Editing a minibinder against an NlpC/P60 protein

The starting design was a 67-residue minibinder that laid two helices against an NlpC/P60 domain-containing protein from Alphaproteobacteria. All structures and binding outcomes here were computed, not measured.

Target sequence: MRALDDVHIANAARRWLGTPYRHQASCLGHGADCLGVIRGVWREVVGEEPQALPPYAPGWARGGDAGALGEAAARWLERETGPQDPPPPGRVLLFRLARQGPITHCGIMVEGGGFVHAYQNRAVTLSRFGRYWQARLAGVFRFPLTEG

Starting design: MSETEEEIIFLKGRVDRLFYEIRDLSEEAARSGGGEARRLLRRVKELRSDMKETIEIIQENKAELDR

Co-folded model of the target and the binder:
Amino acid sequence: MRALDDVHIANAARRWLGTPYRHQASCLGHGADCLGVIRGVWREVVGEEPQALPPYAPGWARGGDAGALGEAAARWLERETGPQDPPPPGRVLLFRLARQGPITHCGIMVEGGGFVHAYQNRAVTLSRFGRYWQARLAGVFRFPLTEG
Amino acid sequence: MSETEEEIIFLKGRVDRLFYEIRDLSEEAARSGGGEARRLLRRVKELRSDMKETIEIIQENKAELDR
């Protein structure tokens, strides 16, 4: 059951590949930012989003938005503890793009050692979970799947 | 485009941003005195280390593409 949920989540995330980048958007094929991909997968695998998100500044690294992504993840997703090398498919990954900075980026792990994410100037893309991203990993979370 | 080629493009953007942040902090440090200048220069040192690592990863990815 859990393994099938992981595959379902990973497949849902892969459908977002190629979606153009758009700040604060979550519209499959039309626009998404990194959080927008997470929100879209949430709608497919969990259900209605828990609340409307407040506006947030582009770039996420600016002071007013510092910590908001980590706080949202802690509130709405389930943090995983223990060894995760690599994290299993279907997991939400949070990153610090500056290694001593705030959590500013996120994506969803898929099969084959990669993850789906969106970043400015790129459509939603697949990146390998290699040395650069491993060094910047700030948290691993799973969707709260309670059907059973 | 391969995942390796896409990563190189992303990492080059990161290096560019680090370059400008280092420049800006260095200029601020030059305008600052004492403890504030030292604190800013410690941040610059950290960012330079991040940039060096990022450049190394770019070179590793380029070498991978050449194989």

On the binder's first helix, Phe10, Leu11 and Arg14 gathered around target Tyr132. On its second, acidic side chains paired with target Arg99, Arg128, Arg131 and Arg136. Each candidate was made from the current lead, initially this design.

The first candidate, p.Glu56Leu/p.Glu64Asp, changed second-helix glutamates that respectively grazed target Arg131 and formed a salt bridge with target Arg128. Predicted binding dropped. No reliable pose emerged, though the shorter aspartate may have struggled to reach its partner.

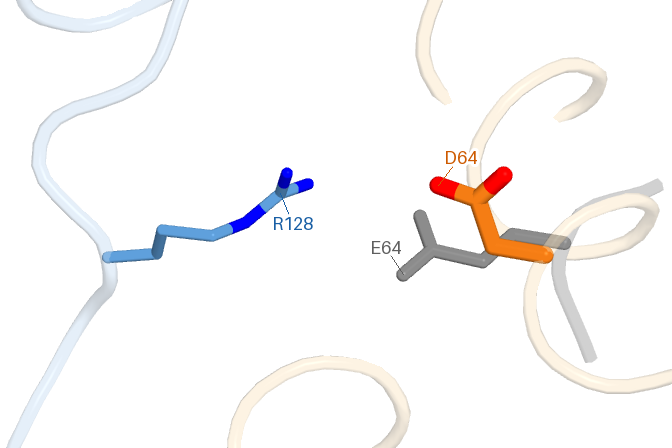
Binder edit p.Glu64Asp beside target Arg128, with the old side chain gray, the new one orange and target residues blue. Dashes in these pictures mark polar contacts in a single prediction; the text counts only contacts that most of the models share.

In p.Glu3Val/p.Glu7Asp, the old loop residue Glu3 had rested on target Leu126, and first-helix Glu7 had paired with target Arg128. The takeaway was that modelled binding deteriorated. With the binder's placement uncertain, contacts offered no explanation.

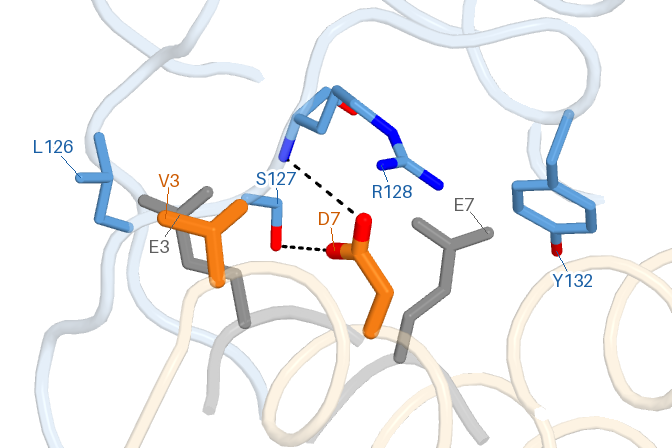
Edits p.Glu3Val/p.Glu7Asp near target Leu126 and Arg128.

Next, p.Met1Arg/p.Glu46Ala replaced the binder's first residue, which brushed target Arg122, and a second-helix glutamate lying against target Gln100. Against the current lead, it ranked about equally for predicted binding and was not kept. Binder Arg1 found no steady partner and Ala46 only skimmed target Gln100, suggesting that neither original contact mattered much here.

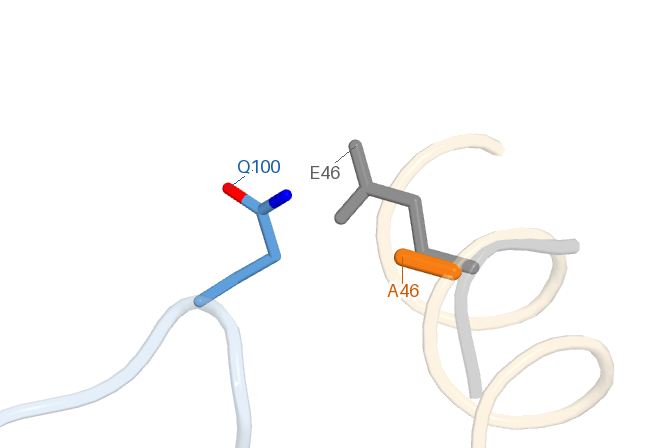
Edit p.Glu46Ala beside target Gln100.

The candidate p.Met1Phe/p.Glu56Lys altered residues in light contact with target Arg122 and Arg131, respectively. It was predicted to be an inferior binder. Its pose was unresolved, but lysine may have been repelled by the target's arginines.

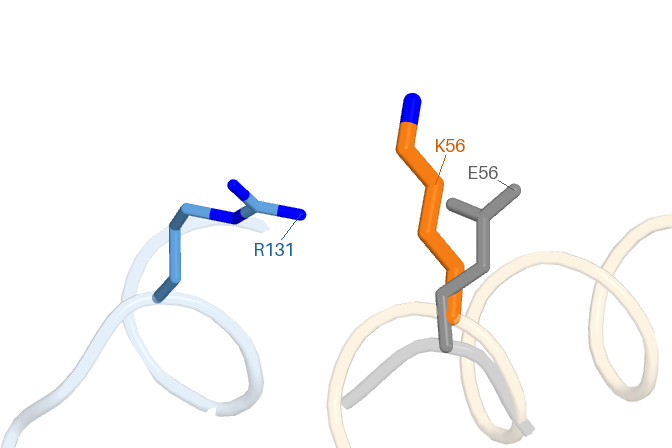
Edit p.Glu56Lys beside target Arg131.

On the second helix, p.Asp50Gln/p.Thr54Leu replaced an aspartate paired with target Arg136 and a threonine grazing target Tyr132 and Arg136. The pair appeared to compromise computed binding severely. There was no dependable pose, and the lost negative charge was one plausible cause.

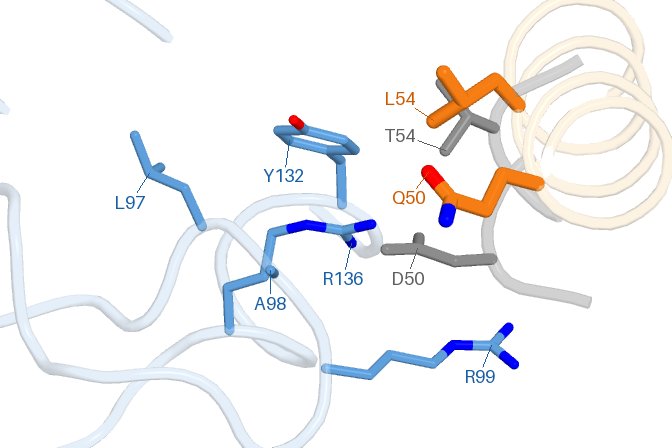
Edits p.Asp50Gln/p.Thr54Leu near target Arg99, Tyr132 and Arg136.

With p.Phe10Pro/p.Glu64Gln, the edits fell on a ring nestled against target Tyr119, Tyr132 and Trp133, and on an acidic partner of target Arg128. Binding was expected to be far looser. The binder could not be placed reliably. Proline probably disturbed the helix as well as removing the ring, while glutamine gave up a charge.

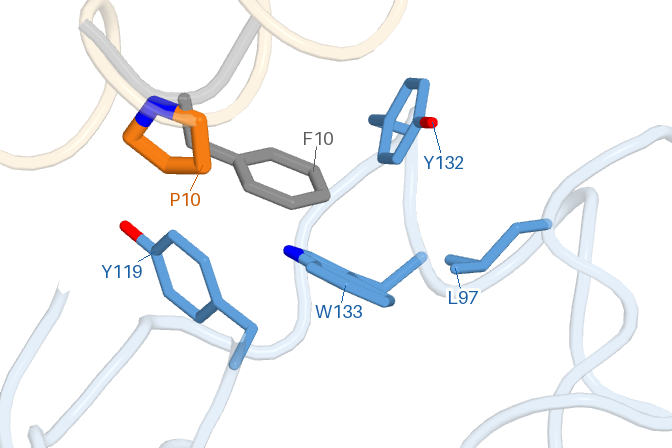
Edit p.Phe10Pro, overlaid on the earlier pose, near target Tyr119, Tyr132 and Trp133.

Before p.Glu3His/p.Glu53Asp, binder Glu3 lay on target Leu126, and second-helix Glu53 bridged target Arg99 and Arg136. Predicted binding fell sharply. No clear pose formed, but aspartate may have been too short to serve both arginines.

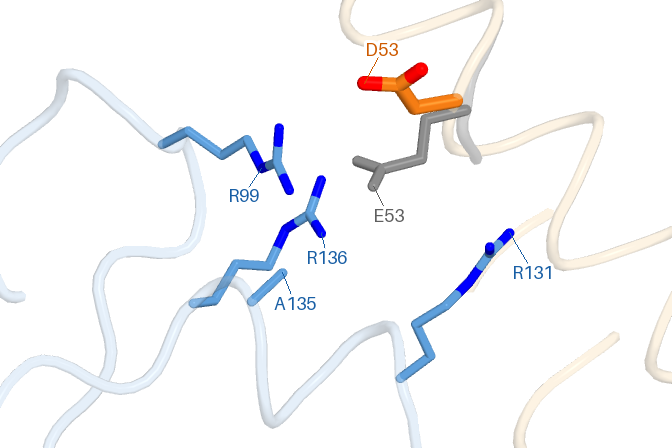
Edit p.Glu53Asp near target Arg99 and Arg136.

The first-helix pair p.Glu7Asp/p.Phe10Ile changed a partner of target Arg128 and the ring in the target's aromatic patch. The computed verdict was that binding deteriorated. Binder Asp7 kept the salt bridge, but Ile10 reached only target Tyr119. Elsewhere, binder Thr54 settled on target Tyr132 and binder Glu46 left target Gln100. Losing the ring's broad packing seemed the likeliest cost.

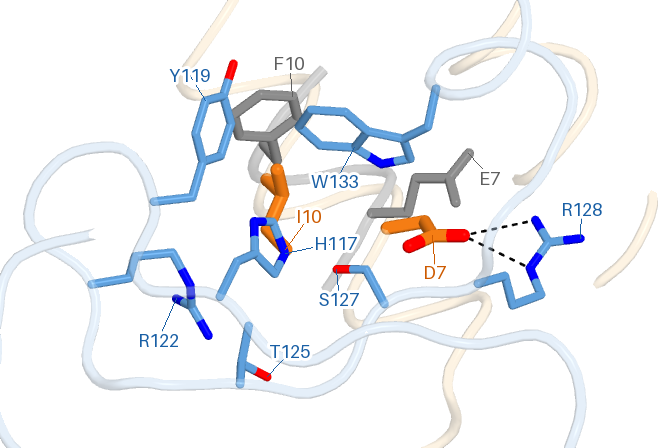
Edits p.Glu7Asp/p.Phe10Ile near target Tyr119, Arg128 and Trp133.

In p.Glu3Phe/p.Arg14Thr, the old glutamate had touched target Leu126, while the arginine had lain along target Leu97 and hydrogen-bonded to its backbone and to target Tyr132. The candidate ranked far below the current lead for predicted binding. Its placement was uncertain, though short, branched threonine probably could not reach those partners.

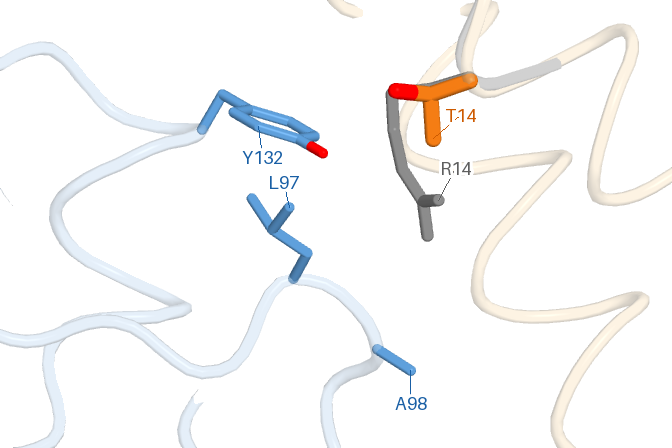
Edit p.Arg14Thr, overlaid on the earlier pose, near target Leu97 and Tyr132.

Then p.Glu56Pro/p.Glu64Asp revisited the glutamates that brushed target Arg131 and paired with target Arg128. The modelled binder was far inferior. It had no trustworthy pose, and proline, lacking a backbone hydrogen bond donor, may have disrupted the second helix.

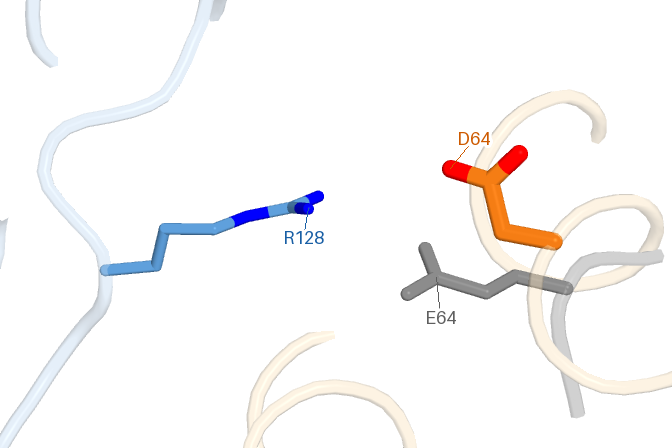
Edit p.Glu64Asp beside target Arg128.

The candidate p.Glu6Phe/p.Glu64Asp changed a first-helix glutamate skimming target Tyr119 and Thr125, plus that same partner of target Arg128. It appeared to weaken predicted binding greatly. Without a settled pose, the effects of a bulky ring and a shortened acid could not be separated.

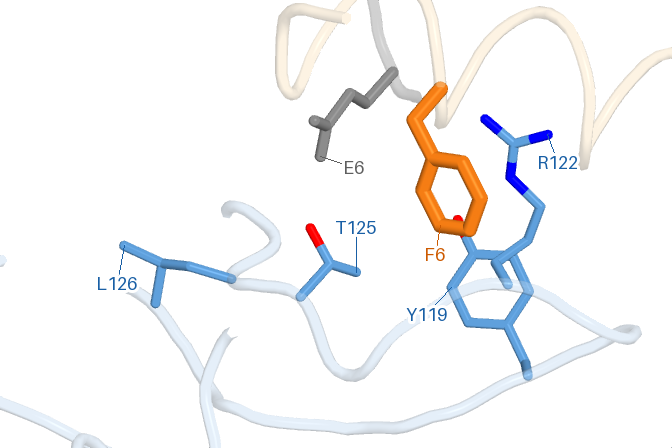
Edit p.Glu6Phe near target Tyr119, Arg122 and Thr125.

In p.Glu7Asp/p.Thr54Ile, the outgoing glutamate had paired with target Arg128, and the threonine had grazed target Tyr132 and Arg136. Binding was expected to be tighter, and this became the current lead. Binder Asp7 kept the salt bridge, and Ile54 packed against target Tyr132. Binder Glu3 and Thr4 engaged target Arg128 as binder Asn61 released it, and binder Glu56 paired with target Arg131. Isoleucine's greasy surface plausibly suited the tyrosine, although leucine here had fared badly alongside p.Asp50Gln, so shape or the accompanying edit probably mattered.

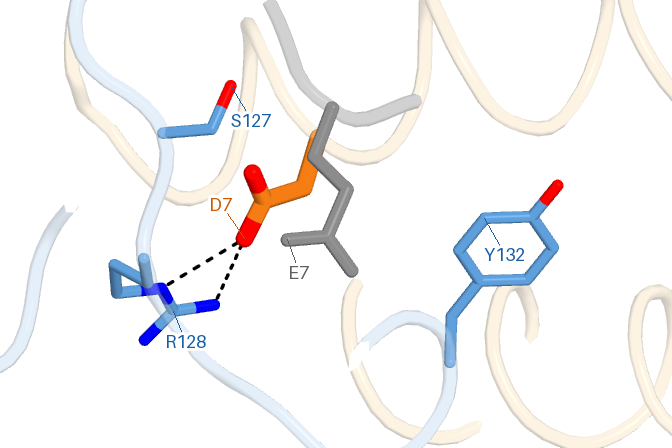
Edit p.Glu7Asp near target Ser127, Arg128 and Tyr132.

On the first helix, p.Glu6Gln/p.Leu18Phe replaced a glutamate now paired with target Arg122 and a leucine with no steady target contact. Predicted binding rose, and both edits were carried forward. Binder Gln6 only brushed target Thr125 and Leu126, while binder Phe18 and Asp50 packed against target Ala98. Binder Arg43 gained a hydrogen bond to the target backbone at Gln100, and binder Arg14 lost its own at target Leu97. The larger ring may have filled a gap that leucine left open.

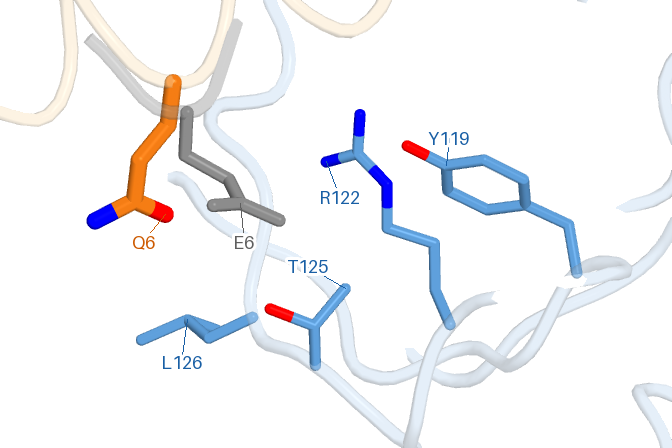
Edit p.Glu6Gln near target Arg122, Thr125 and Leu126.

Next, p.Thr4Tyr/p.Glu53Tyr replaced a loop threonine hydrogen-bonded to target Arg128 and the glutamate bridging target Arg99 and Arg136. The upshot was that modelled binding deteriorated badly. Binder Tyr4 lay against target Arg128, and binder Tyr53 against target Arg99, Arg131 and Ala135. Packing apparently could not replace the lost polar bonds, even with new salt bridges from binder Glu3 and Asp50.

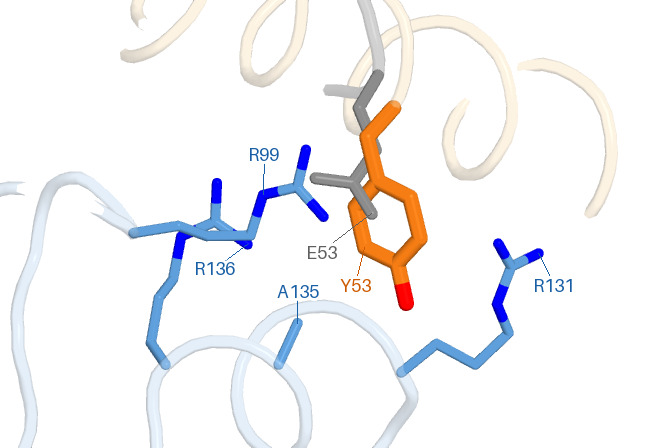
Edit p.Glu53Tyr near target Arg99, Arg131, Ala135 and Arg136.

The pair p.Phe18Ser/p.Asp50Met exchanged the ring on target Ala98 and an aspartate that touched target Ala98, hydrogen-bonded to the backbone of target Arg99 and paired with target Arg136. It ranked far below the current lead for computed binding. No convincing pose remained, perhaps because ring packing and a charged anchor went together.

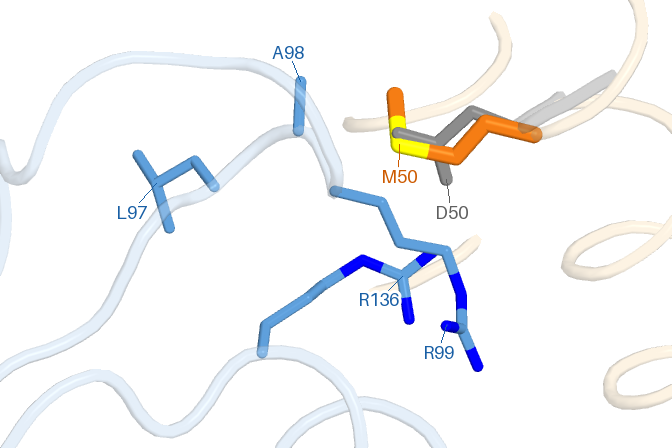
Edit p.Asp50Met, overlaid on the earlier pose, near target Ala98, Arg99 and Arg136.

Before p.Arg14Gln/p.Phe18Leu, the arginine lay against target Leu97 and Tyr132, hydrogen-bonding to the latter, and the ring rested on target Ala98. The resulting binder was predicted to be far inferior. Binder Gln14 merely packed against target Tyr132, and binder Leu18 had no steady partner. Binder Arg43 lost target Gln100, and binder Asp50 lost target Ala98 and Arg136, suggesting that the ring had helped seat those residues.

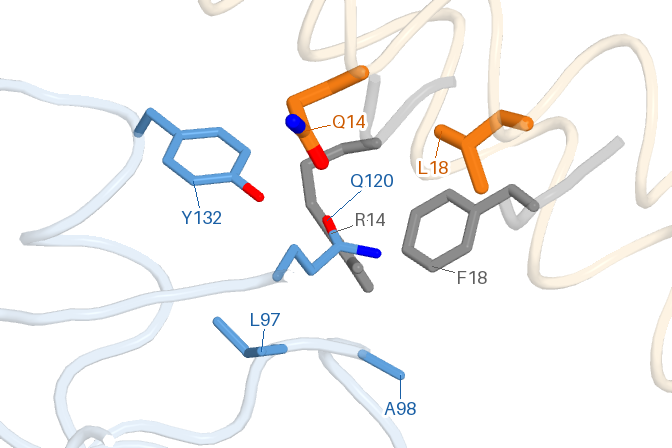
Edits p.Arg14Gln/p.Phe18Leu near target Leu97, Ala98 and Tyr132.

The candidate p.Glu3Val/p.Arg14Gln changed the loop glutamate, now resting on target Arg128, and the same arginine beside target Leu97 and Tyr132. It appeared to boost computed binding and became the current lead. Binder Gln14 hydrogen-bonded to target Tyr132. Binder Val3 only grazed target Arg128, which lost its hydrogen bond to binder Thr4 and its salt bridge to binder Asp7. However, binder Met1 gained a backbone-to-backbone hydrogen bond with target Gly112 and packed against target Gly113 and Leu126, which may have outweighed those losses. Both edits had appeared in weaker candidates, so context probably mattered.

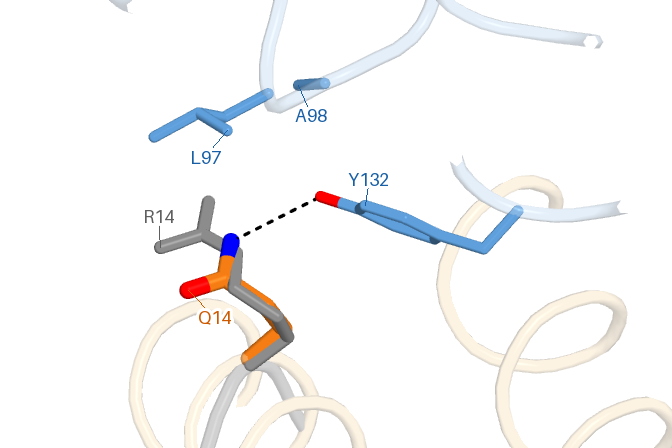
Edit p.Arg14Gln near target Leu97, Ala98 and Tyr132.

At the binder's tip, p.Met1Asp/p.Ser2Gln replaced the methionine lying across target Gly113, Leu126, Ser127 and Arg128, and a serine brushing target Arg128. Binding was expected to be looser. Binder Asp1 kept the backbone bond to target Gly112 but lost the packing, the likely cost. Binder Gln2 still only skimmed target Arg128, and a salt bridge gained between binder Glu56 and target Arg131 apparently did not compensate.

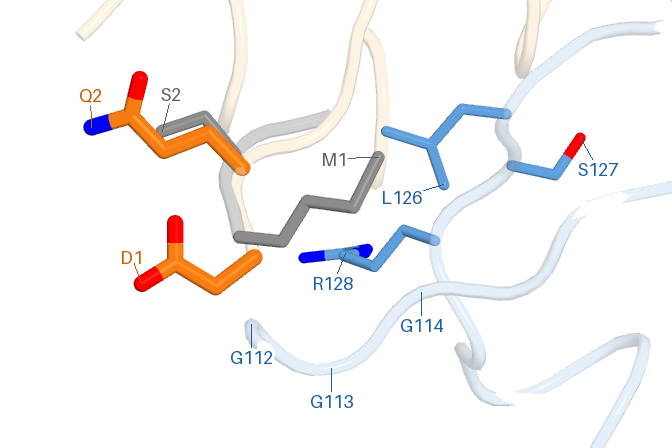
Edits p.Met1Asp/p.Ser2Gln near target Gly112, Leu126 and Arg128.

The best design overall carried p.Glu3Val/p.Glu6Gln/p.Glu7Asp/p.Arg14Gln/p.Leu18Phe/p.Thr54Ile. Its predicted binding was far better than the starting design's, and its interface was modelled with confidence.

Final design: MSVTEQDIIFLKGQVDRFFYEIRDLSEEAARSGGGEARRLLRRVKELRSDMKEIIEIIQENKAELDR

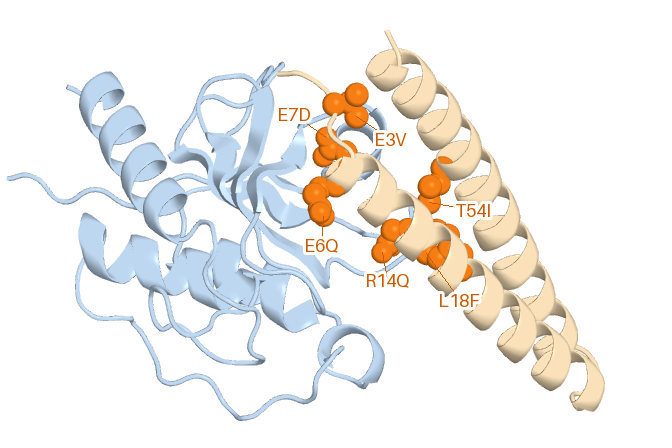
The whole final complex, with the target pale blue, the binder pale orange and side chains that differ from the start as orange spheres.

For this target, the predictions favored hydrophobic packing bordered by acids. Binder Phe10 supplied a ring for target Tyr119, Tyr132 and Trp133, while binder Leu11, Ile54 and Ile57 surrounded target Tyr132. Binder Phe18 covered target Ala98, and binder Met1 offered a flexible, nonpolar chain to target Leu126. Binder position 14 suited a long hydrogen-bonding side chain, arginine or glutamine, facing target Tyr132, and position 7 accepted aspartate beside target Arg128.

The predictions also favored keeping binder Asp50 and Glu53 against target Arg99 and Arg136, and binder Glu64 against target Arg128. Binder Glu60, never edited, paired with target Arg131. They disfavored helical prolines, smaller replacements for either phenylalanine, and shortening or neutralizing the acids at binder positions 50, 53 and 64. Because every candidate carried paired edits, these preferences for individual positions remained inferences.